# Mutating a minibinder against an ArsR-family regulator

The target was an ArsR-family transcriptional regulator from Chloracidobacterium.

Target sequence: MASPCSNQHQPTEREVLAAPLAWRVADIFKALGDPTRVKIIALLDAGEMCVGEMCLTLGMSQPAISSQLRLLRTLGIVSVRREGKHAYYRLADEHVRHLFHQGLAHARHDIIHDDA

Starting binder sequence: SLERRVFRRFLDNLPAFTRALERENEEIQRRVRAAGGTDEEYDLALLDVDPEEQRAIAEVNGFDPEENRVMMRVLARIPAASGGGAAAAAAAQ

Folding the sequences together gives this model.
């Protein structure tokens, strides 16, 4: 026997995702797997924001928000621009925006269904 | 590569690294406020922090000095590096 389990299963002819790409996709999900970062992404989906606005909206300190933004910048999820004396953050990758929207839509389906 | 392994370890330790980074950011905010600065000035100051100066915080994650140096280089890479053309476009303005 070439494989103990193979008499009932055969290897698929479908393309297997290359390991480097699989790792990069996993990193994106790891970055999104935190409620605080999800809340920040949701705010930035509606438009650019400065850190102060995010702090007021989320009830978090400036250093706490700033640390999350540093992580999101490092992971390629947000970008920042300087305008005058302000720093404005935005979503840097439209693909992350779409992924967030799919996750949100799925979560809303479960919540709305239970409430109805 | 060493960069990929260090970055992976960083992702595996996000809570500890985030707490360490938050503590550094608190100290920076305190210095800005003591100098009479606003929170907006603090936000901008964080963009100018030398990544080399942040390596002490990353060491809380258990990196040795070489790994910390690699981590700080990875963290200093702004994802807008794929928009290196954005920097050139800004210069063209």

All structures and binding changes described here were predicted by computer, and none was measured in the lab.

## Phe7→Tyr/Tyr42→Phe

Compared with the starting design, Phe7→Tyr/Tyr42→Phe was predicted to enhance affinity for the target. Position 7, in the binder's first helix, lay against target Leu75 with or without the added hydroxyl. Position 42, in the second helix, had touched target Gln62 as tyrosine and also reached Pro63 as phenylalanine. A plain aromatic ring may sit more comfortably against a nonpolar proline, although this candidate alone could not divide the credit between the mutations. Both were carried forward into the running best.

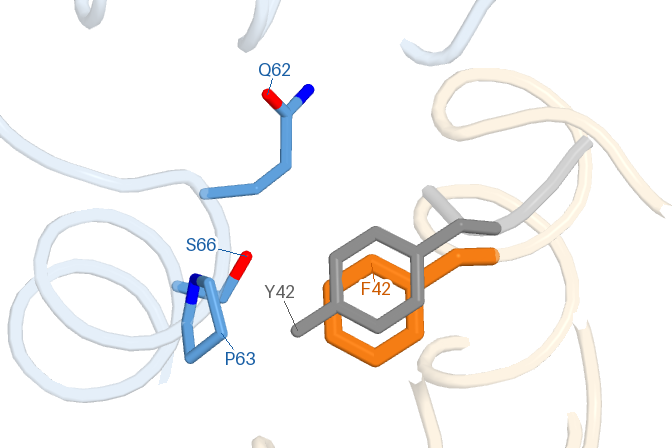
Binder Tyr42→Phe beside target Gln62, Pro63 and Ser66, with the old side chain in gray, the new one in orange and target residues in blue. The close-ups each come from a single predicted structure, whose polar contacts are dashed; the text counts only contacts that most of the models share.

## Phe42→Ala

Predicted binding after Phe42→Ala was sharply reduced. The ring had rested on target Gln62 and Pro63, and with only a methyl group in its place, the binder could no longer be positioned with confidence. The likely lesson was that this site needed a large side chain to span the gap to the target's helix. Phe42 stayed.

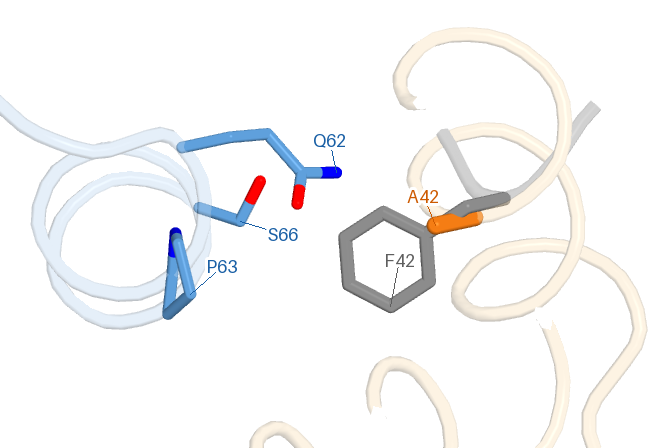
Binder Phe42→Ala near target Gln62, Pro63 and Ser66.

## Glu24→Asp

The binder with Glu24→Asp was a stronger predicted hit than the running best. Neither side chain at this first-helix position made a persistent contact with the target. The differences appeared elsewhere: binder Phe10 met target Leu75, and binder Asn25 formed a hydrogen bond to the backbone of target Pro63. Shortening the side chain while keeping its negative charge may have let the helix settle differently, but no direct contact explained the gain. Asp24 joined the running best.

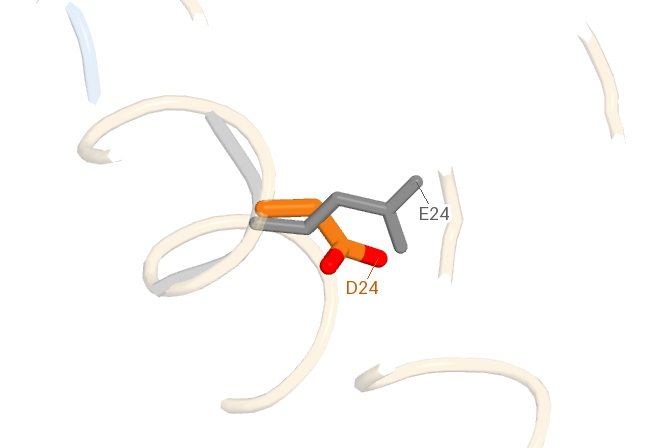
Binder Glu24→Asp, with no target residue close enough to be drawn.

## Leu11→Arg/Leu44→Ala

With Leu11→Arg/Leu44→Ala, modelled binding deteriorated severely versus the running best. Binder Leu11, in the first helix, had lain against target Asp27 and Leu75, while Leu44, in the second, had leaned on target Lys85 and Ala87. The candidate yielded no reliable complex. Arginine put a charge where a hydrophobic side chain had fitted, and alanine removed most of a packing surface. Either could have done the damage, and both leucines were retained.

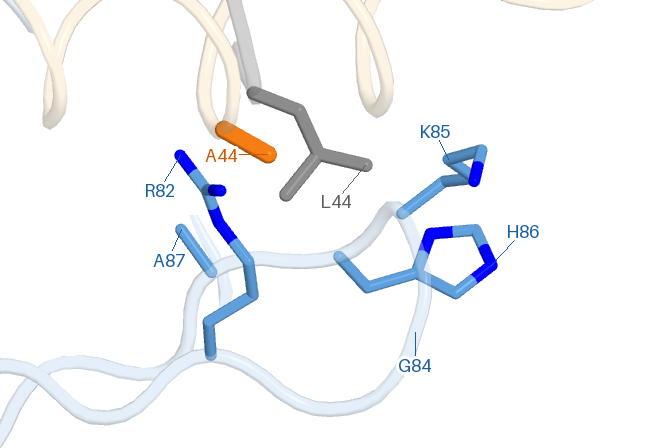
Binder Leu44→Ala beside target Arg82, Lys85, His86 and Ala87.

## Leu14→Phe/Leu46→Gln/Leu75→Tyr

Leu14→Phe/Leu46→Gln/Leu75→Tyr was predicted to reduce affinity greatly relative to the running best. Binder Leu14, in the first helix, had only grazed target Lys30, Ala31, Arg37 and Leu71, and Leu46, in the second, had brushed target Ser66 and Arg70. The binder's own Leu75, in its fourth helix, had rested on target Thr74. After the mutations, the binding arrangement was too uncertain to interpret. The larger rings may have crowded their surroundings, or polar glutamine may have weakened the binder's internal packing. No single cause could be identified, and all three mutations were discarded.

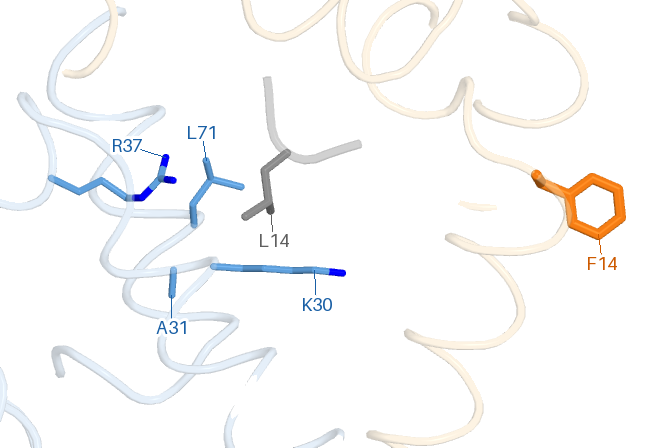
Binder Leu14→Phe, with the variant laid onto the earlier design's pose, near target Lys30, Ala31, Arg37 and Leu71.

## Leu47→Trp

Predicted binding after Leu47→Trp fell far below that of the running best. From the binder's second helix, leucine had contacted target Val80 and Arg82, both on a strand. Tryptophan kept Val80 but lost Arg82, and nearby binder Asp43 stopped packing against target Gln62. Binder Tyr7 gained packing and a hydrogen bond with target Asp27, which evidently did not compensate. The broad, rigid ring probably fitted this surface poorly and disturbed its neighbors. Leu47 was kept.

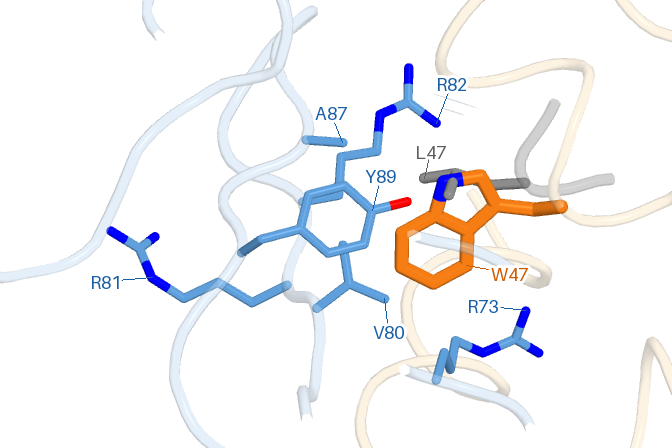
Binder Leu47→Trp among target Arg73, Val80, Arg82, Ala87 and Tyr89.

## Val49→Glu

The binder with Val49→Glu was a weaker predicted hit than the running best. Valine, in the loop after the second helix, had made glancing contact with target Arg70. A glutamate might have paired with that positive charge, but it formed no lasting target contact. A nearby opposite charge does not guarantee a salt bridge, and valine's small nonpolar side chain may have supported the loop better. The mutation was dropped.

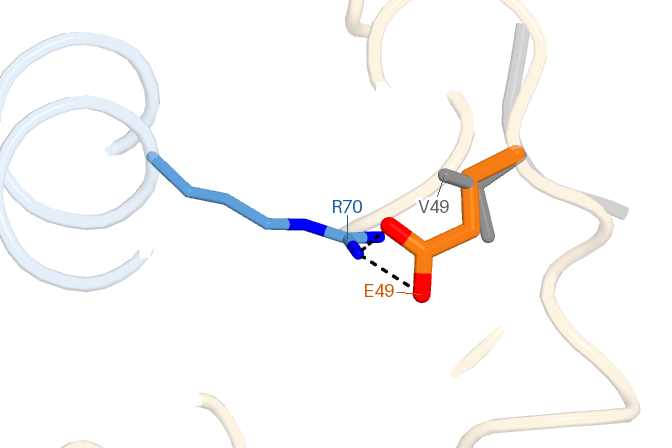
Binder Val49→Glu near target Arg70.

## Phe42→Tyr

On reverting Phe42→Tyr, modelled binding declined versus the running best. Tyrosine still touched target Gln62 but lost Pro63, and binder Asp43 also lost its packing on Gln62. This candidate isolated one half of the first pair of mutations and supported phenylalanine's contribution there. A hydroxyl is costly to bury without a good hydrogen-bond partner, which may explain the preference. Phe42 remained.

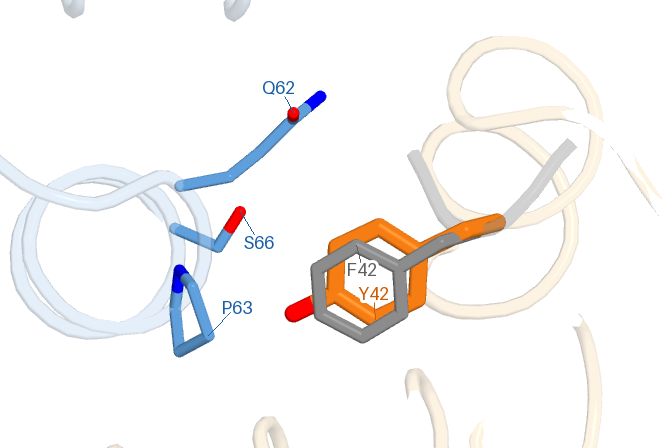
Binder Phe42→Tyr next to target Gln62, Pro63 and Ser66.

## Phe42→Tyr/Leu44→Ile/Ile78→Met

Against the running best, Phe42→Tyr/Leu44→Ile/Ile78→Met was predicted to lower affinity. Binder Tyr42 again lacked the contact with target Pro63, and Asp43 again lost its packing on target Gln62. Ile44 kept target Lys85 and Ala87 and added Arg82. In the binder's fourth helix, position 78 traded target Arg73 and Thr74 for target Leu75. Elsewhere, binder Asp24 gained a salt bridge and Asn25 a hydrogen bond, both with target Arg70.

Tyr42 had already been unfavorable alone, so the result said little about the other two mutations. None of the three was adopted.

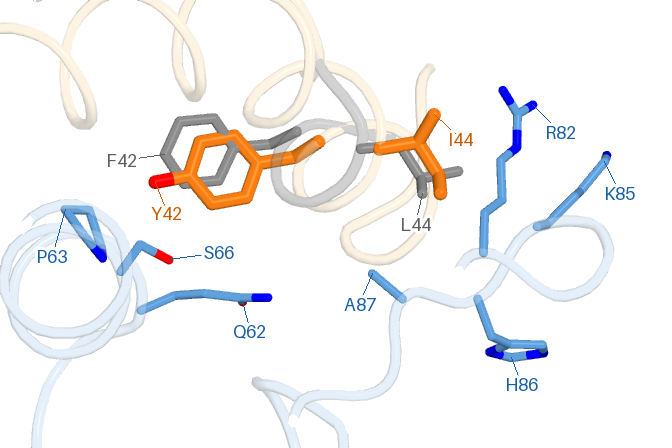
Binder Leu44→Ile and Phe42→Tyr, with target Gln62, Pro63, Arg82, Lys85 and Ala87.

## Phe10→Tyr

Predicted binding after Phe10→Tyr was drastically reduced. The phenylalanine, in the binder's first helix, had nestled against target Leu71, Thr74 and Leu75, a largely nonpolar patch. With tyrosine, no trustworthy placement of the binder emerged. The added hydroxyl probably lacked either room or a polar partner there. Phe10 was retained.

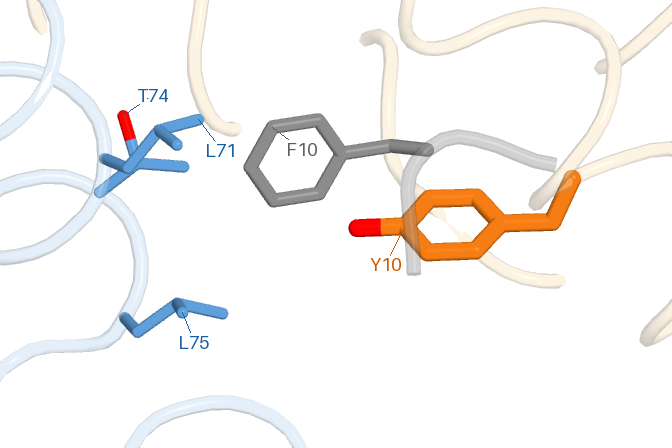
Binder Phe10→Tyr, with the variant laid onto the earlier design's pose, beside target Leu71, Thr74 and Leu75.

## Phe17→Leu/Gln54→Arg/Pro79→Arg

The binder with Phe17→Leu/Gln54→Arg/Pro79→Arg was a stronger predicted hit than the running best. Leu17, in the first helix, preserved the contact with target Leu71. In the third helix, Gln54 had skimmed target Arg70, whereas Arg54 made no consistent contact. In the fourth, Pro79 had no stable target partner, and Arg79 came close to target Arg73, a like charge that would ordinarily repel it.

Elsewhere, binder Leu11 gained target Lys30 and Ala31, and binder Asp24 formed a salt bridge with target Arg70. Binder Phe10 and Thr18 both lost target Leu71, and Phe10 also lost Thr74. Replacing proline may have relaxed the fourth helix, but the mutated residues' own contacts did not account for the improvement. All three mutations were carried forward.

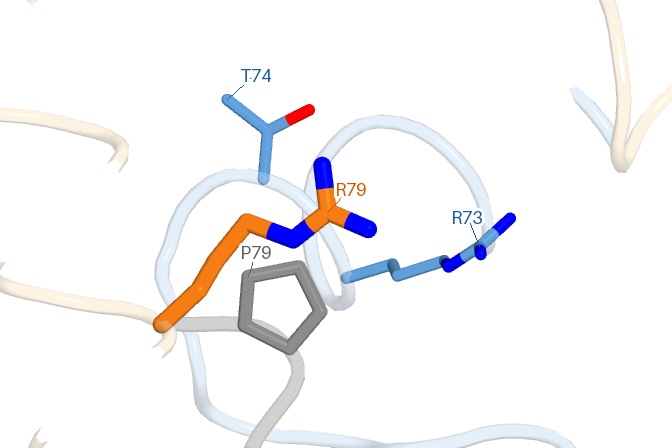
Binder Pro79→Arg, with the old binder laid onto the new pose, near target Arg73 and Thr74.

## Phe42→Tyr/Ile78→Met

With Phe42→Tyr/Ile78→Met, modelled binding worsened greatly versus the running best. Binder Phe42 had by then been contacting target Gln62 and Ser66, and tyrosine kept only Gln62. Binder Ile78 had packed against target Leu75, whereas the more flexible methionine merely brushed target Thr74, Leu75 and Gly76. Looser packing at both sites was a plausible cause, though methionine's share was not isolated. Neither mutation was kept.

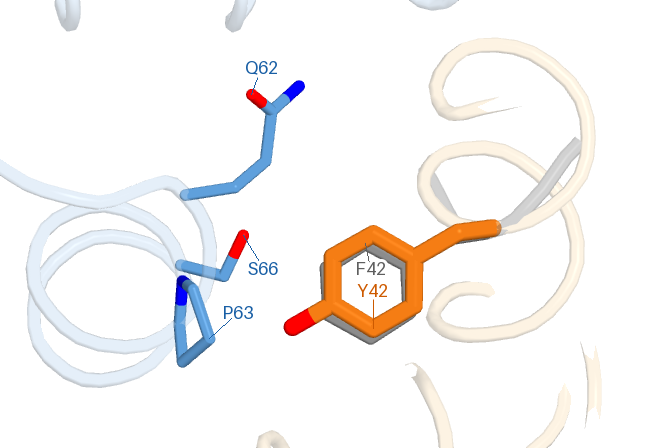
Binder Phe42→Tyr alongside target Gln62, Pro63 and Ser66.

## Leu17→Phe

Leu17→Phe, compared with the running best, was predicted to strengthen binding. Both side chains contacted target Leu71, but with the ring restored, binder Thr18 regained Leu71 too. Binder Leu47 picked up target Arg82 and binder Asp48 formed a salt bridge with it, while binder Glu53 lost a hydrogen bond to target Thr74. The larger ring probably filled the space beside Leu71 better.

The reversal suggested that the earlier triple mutation had gained through one or both arginines, despite Leu17. Phe17 entered the running best alongside Arg54 and Arg79.

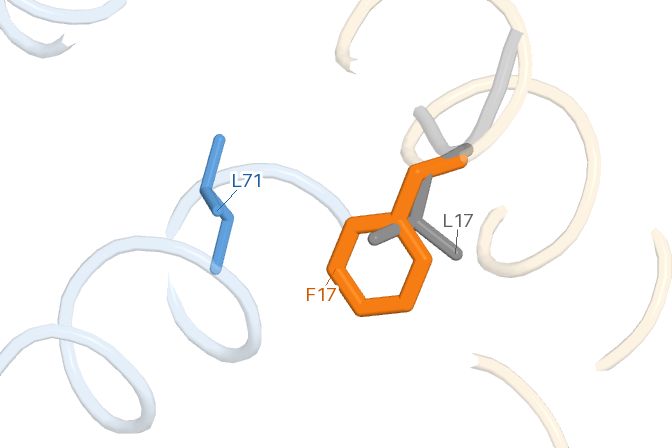
Binder Leu17→Phe next to target Leu71.

## Glu52→Asp

Predicted binding after Glu52→Asp was essentially unchanged. Glutamate, in the loop before the binder's third helix, had no regular target contact, and aspartate only just reached target Thr74. Binder Phe42 gained target Ser66, Val49 gained target Arg70, and the backbone of Leu46 hydrogen-bonded to target Arg73. However, the salt bridge between binder Asp48 and target Arg82 disappeared. These shifts may have offset one another, and Glu52 stayed.

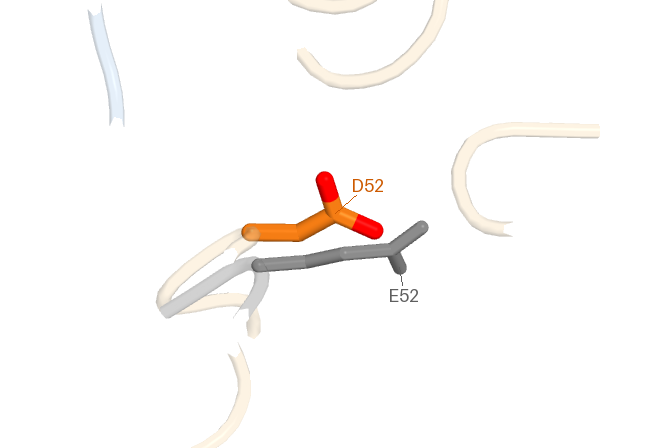
Binder Glu52→Asp, with no target residue near enough to be shown.

## Leu21→Phe/Asp24→Glu/Leu75→Met

The binder with Leu21→Phe/Asp24→Glu/Leu75→Met was a far weaker predicted hit than the running best. In the first helix, Phe21 kept target Ser67 and Arg70 and extended to Leu71, while Glu24 preserved the salt bridge to Arg70. Binder Met75 still lay on target Thr74.

The losses fell on other residues. Binder Phe17 and Thr18 left target Leu71, and binder Arg79 lost a hydrogen bond to the backbone of target Thr74. New contacts from binder Tyr7, Arg8 and Phe10 did not make up for them. Phe21 may have crowded its neighbors off Leu71, but the candidate also undid the favorable Asp24, so the cause remained uncertain. The running best was unchanged.

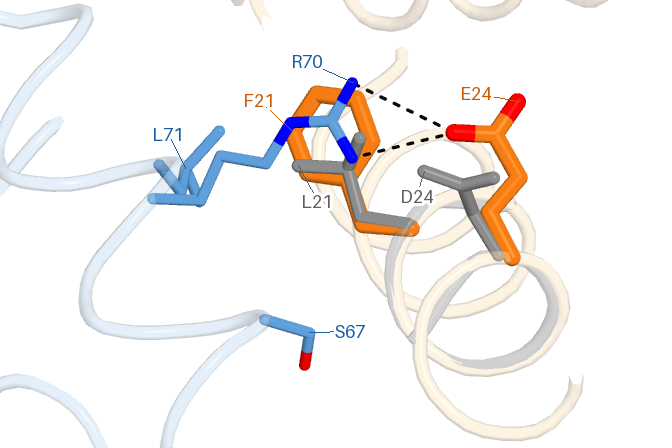
Binder Leu21→Phe and Asp24→Glu beside target Ser67, Arg70 and Leu71.

## Glu52→Asn

With Glu52→Asn, modelled binding held steady versus the running best. Like aspartate, asparagine made only marginal contact with target Thr74. Binder Val49 gained target Arg70 and the backbone of binder Pro51 hydrogen-bonded to Thr74, while binder Phe10 lost target Leu75. Neither shortening this side chain nor removing its charge mattered much, as might be expected at the interface's edge. The mutation was not adopted.

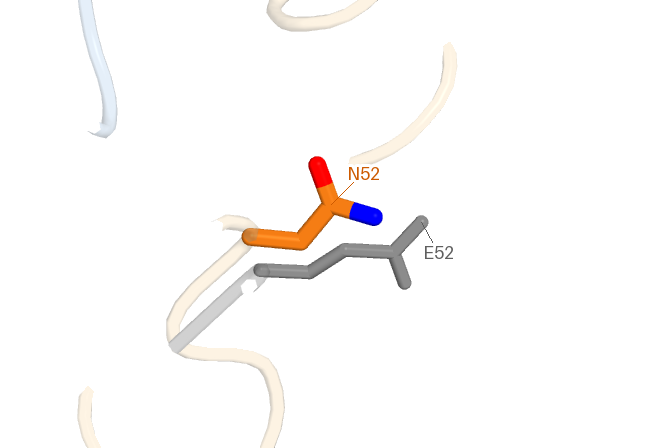
Binder Glu52→Asn, with no target residue within range to be drawn.

## The resulting design

The best design overall came from the Leu17→Phe candidate. It differed from the start by Phe7→Tyr/Glu24→Asp/Tyr42→Phe/Gln54→Arg/Pro79→Arg and was predicted to bind far better, with a confidently modelled interface.

Final binder sequence: SLERRVYRRFLDNLPAFTRALERDNEEIQRRVRAAGGTDEEFDLALLDVDPEERRAIAEVNGFDPEENRVMMRVLARIRAASGGGAAAAAAAQ

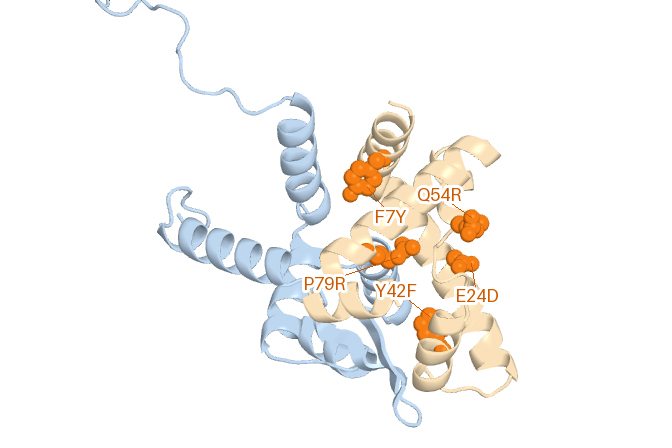
The whole final complex, with the target in pale blue, the binder in pale orange and side chains that differ from the start as orange spheres.

## What this target wants from a binder

The predictions favored nonpolar packing along the target helix bearing Leu71, Thr74 and Leu75. Binder Phe10 and Phe17 were preferred there over tyrosine and leucine, respectively. Binder Leu14, Leu21, Leu75 and Ile78 completed that surface, and Leu11 covered target Asp27, Lys30 and Ala31. These aliphatic residues were changed only in combinations, so their individual requirements were less certain.

On the binder's second helix, the predictions favored phenylalanine at position 42, against target Gln62, and leucine at position 47, against target Val80 and Arg82. Neighboring Leu44 covered target Arg82, Lys85, His86 and Ala87.

Acidic binder residues met the target's positive charges in the final model: Asp12 paired with Lys30, Asp24 and Glu53 with Arg70, and Asp48 with Arg82. Only position 24 was varied among these, and aspartate was preferred to glutamate. Binder Arg54 and Arg79 were favored as a pair, with Arg79 hydrogen-bonding to the backbone of target Thr74, while position 52 tolerated glutamate, aspartate or asparagine.

The predictions argued against a ring hydroxyl at binder position 10 or 42, alanine at 42, tryptophan at 47 and glutamate at 49. Overall, they favored side chains that fitted closely without displacing their neighbors' contacts.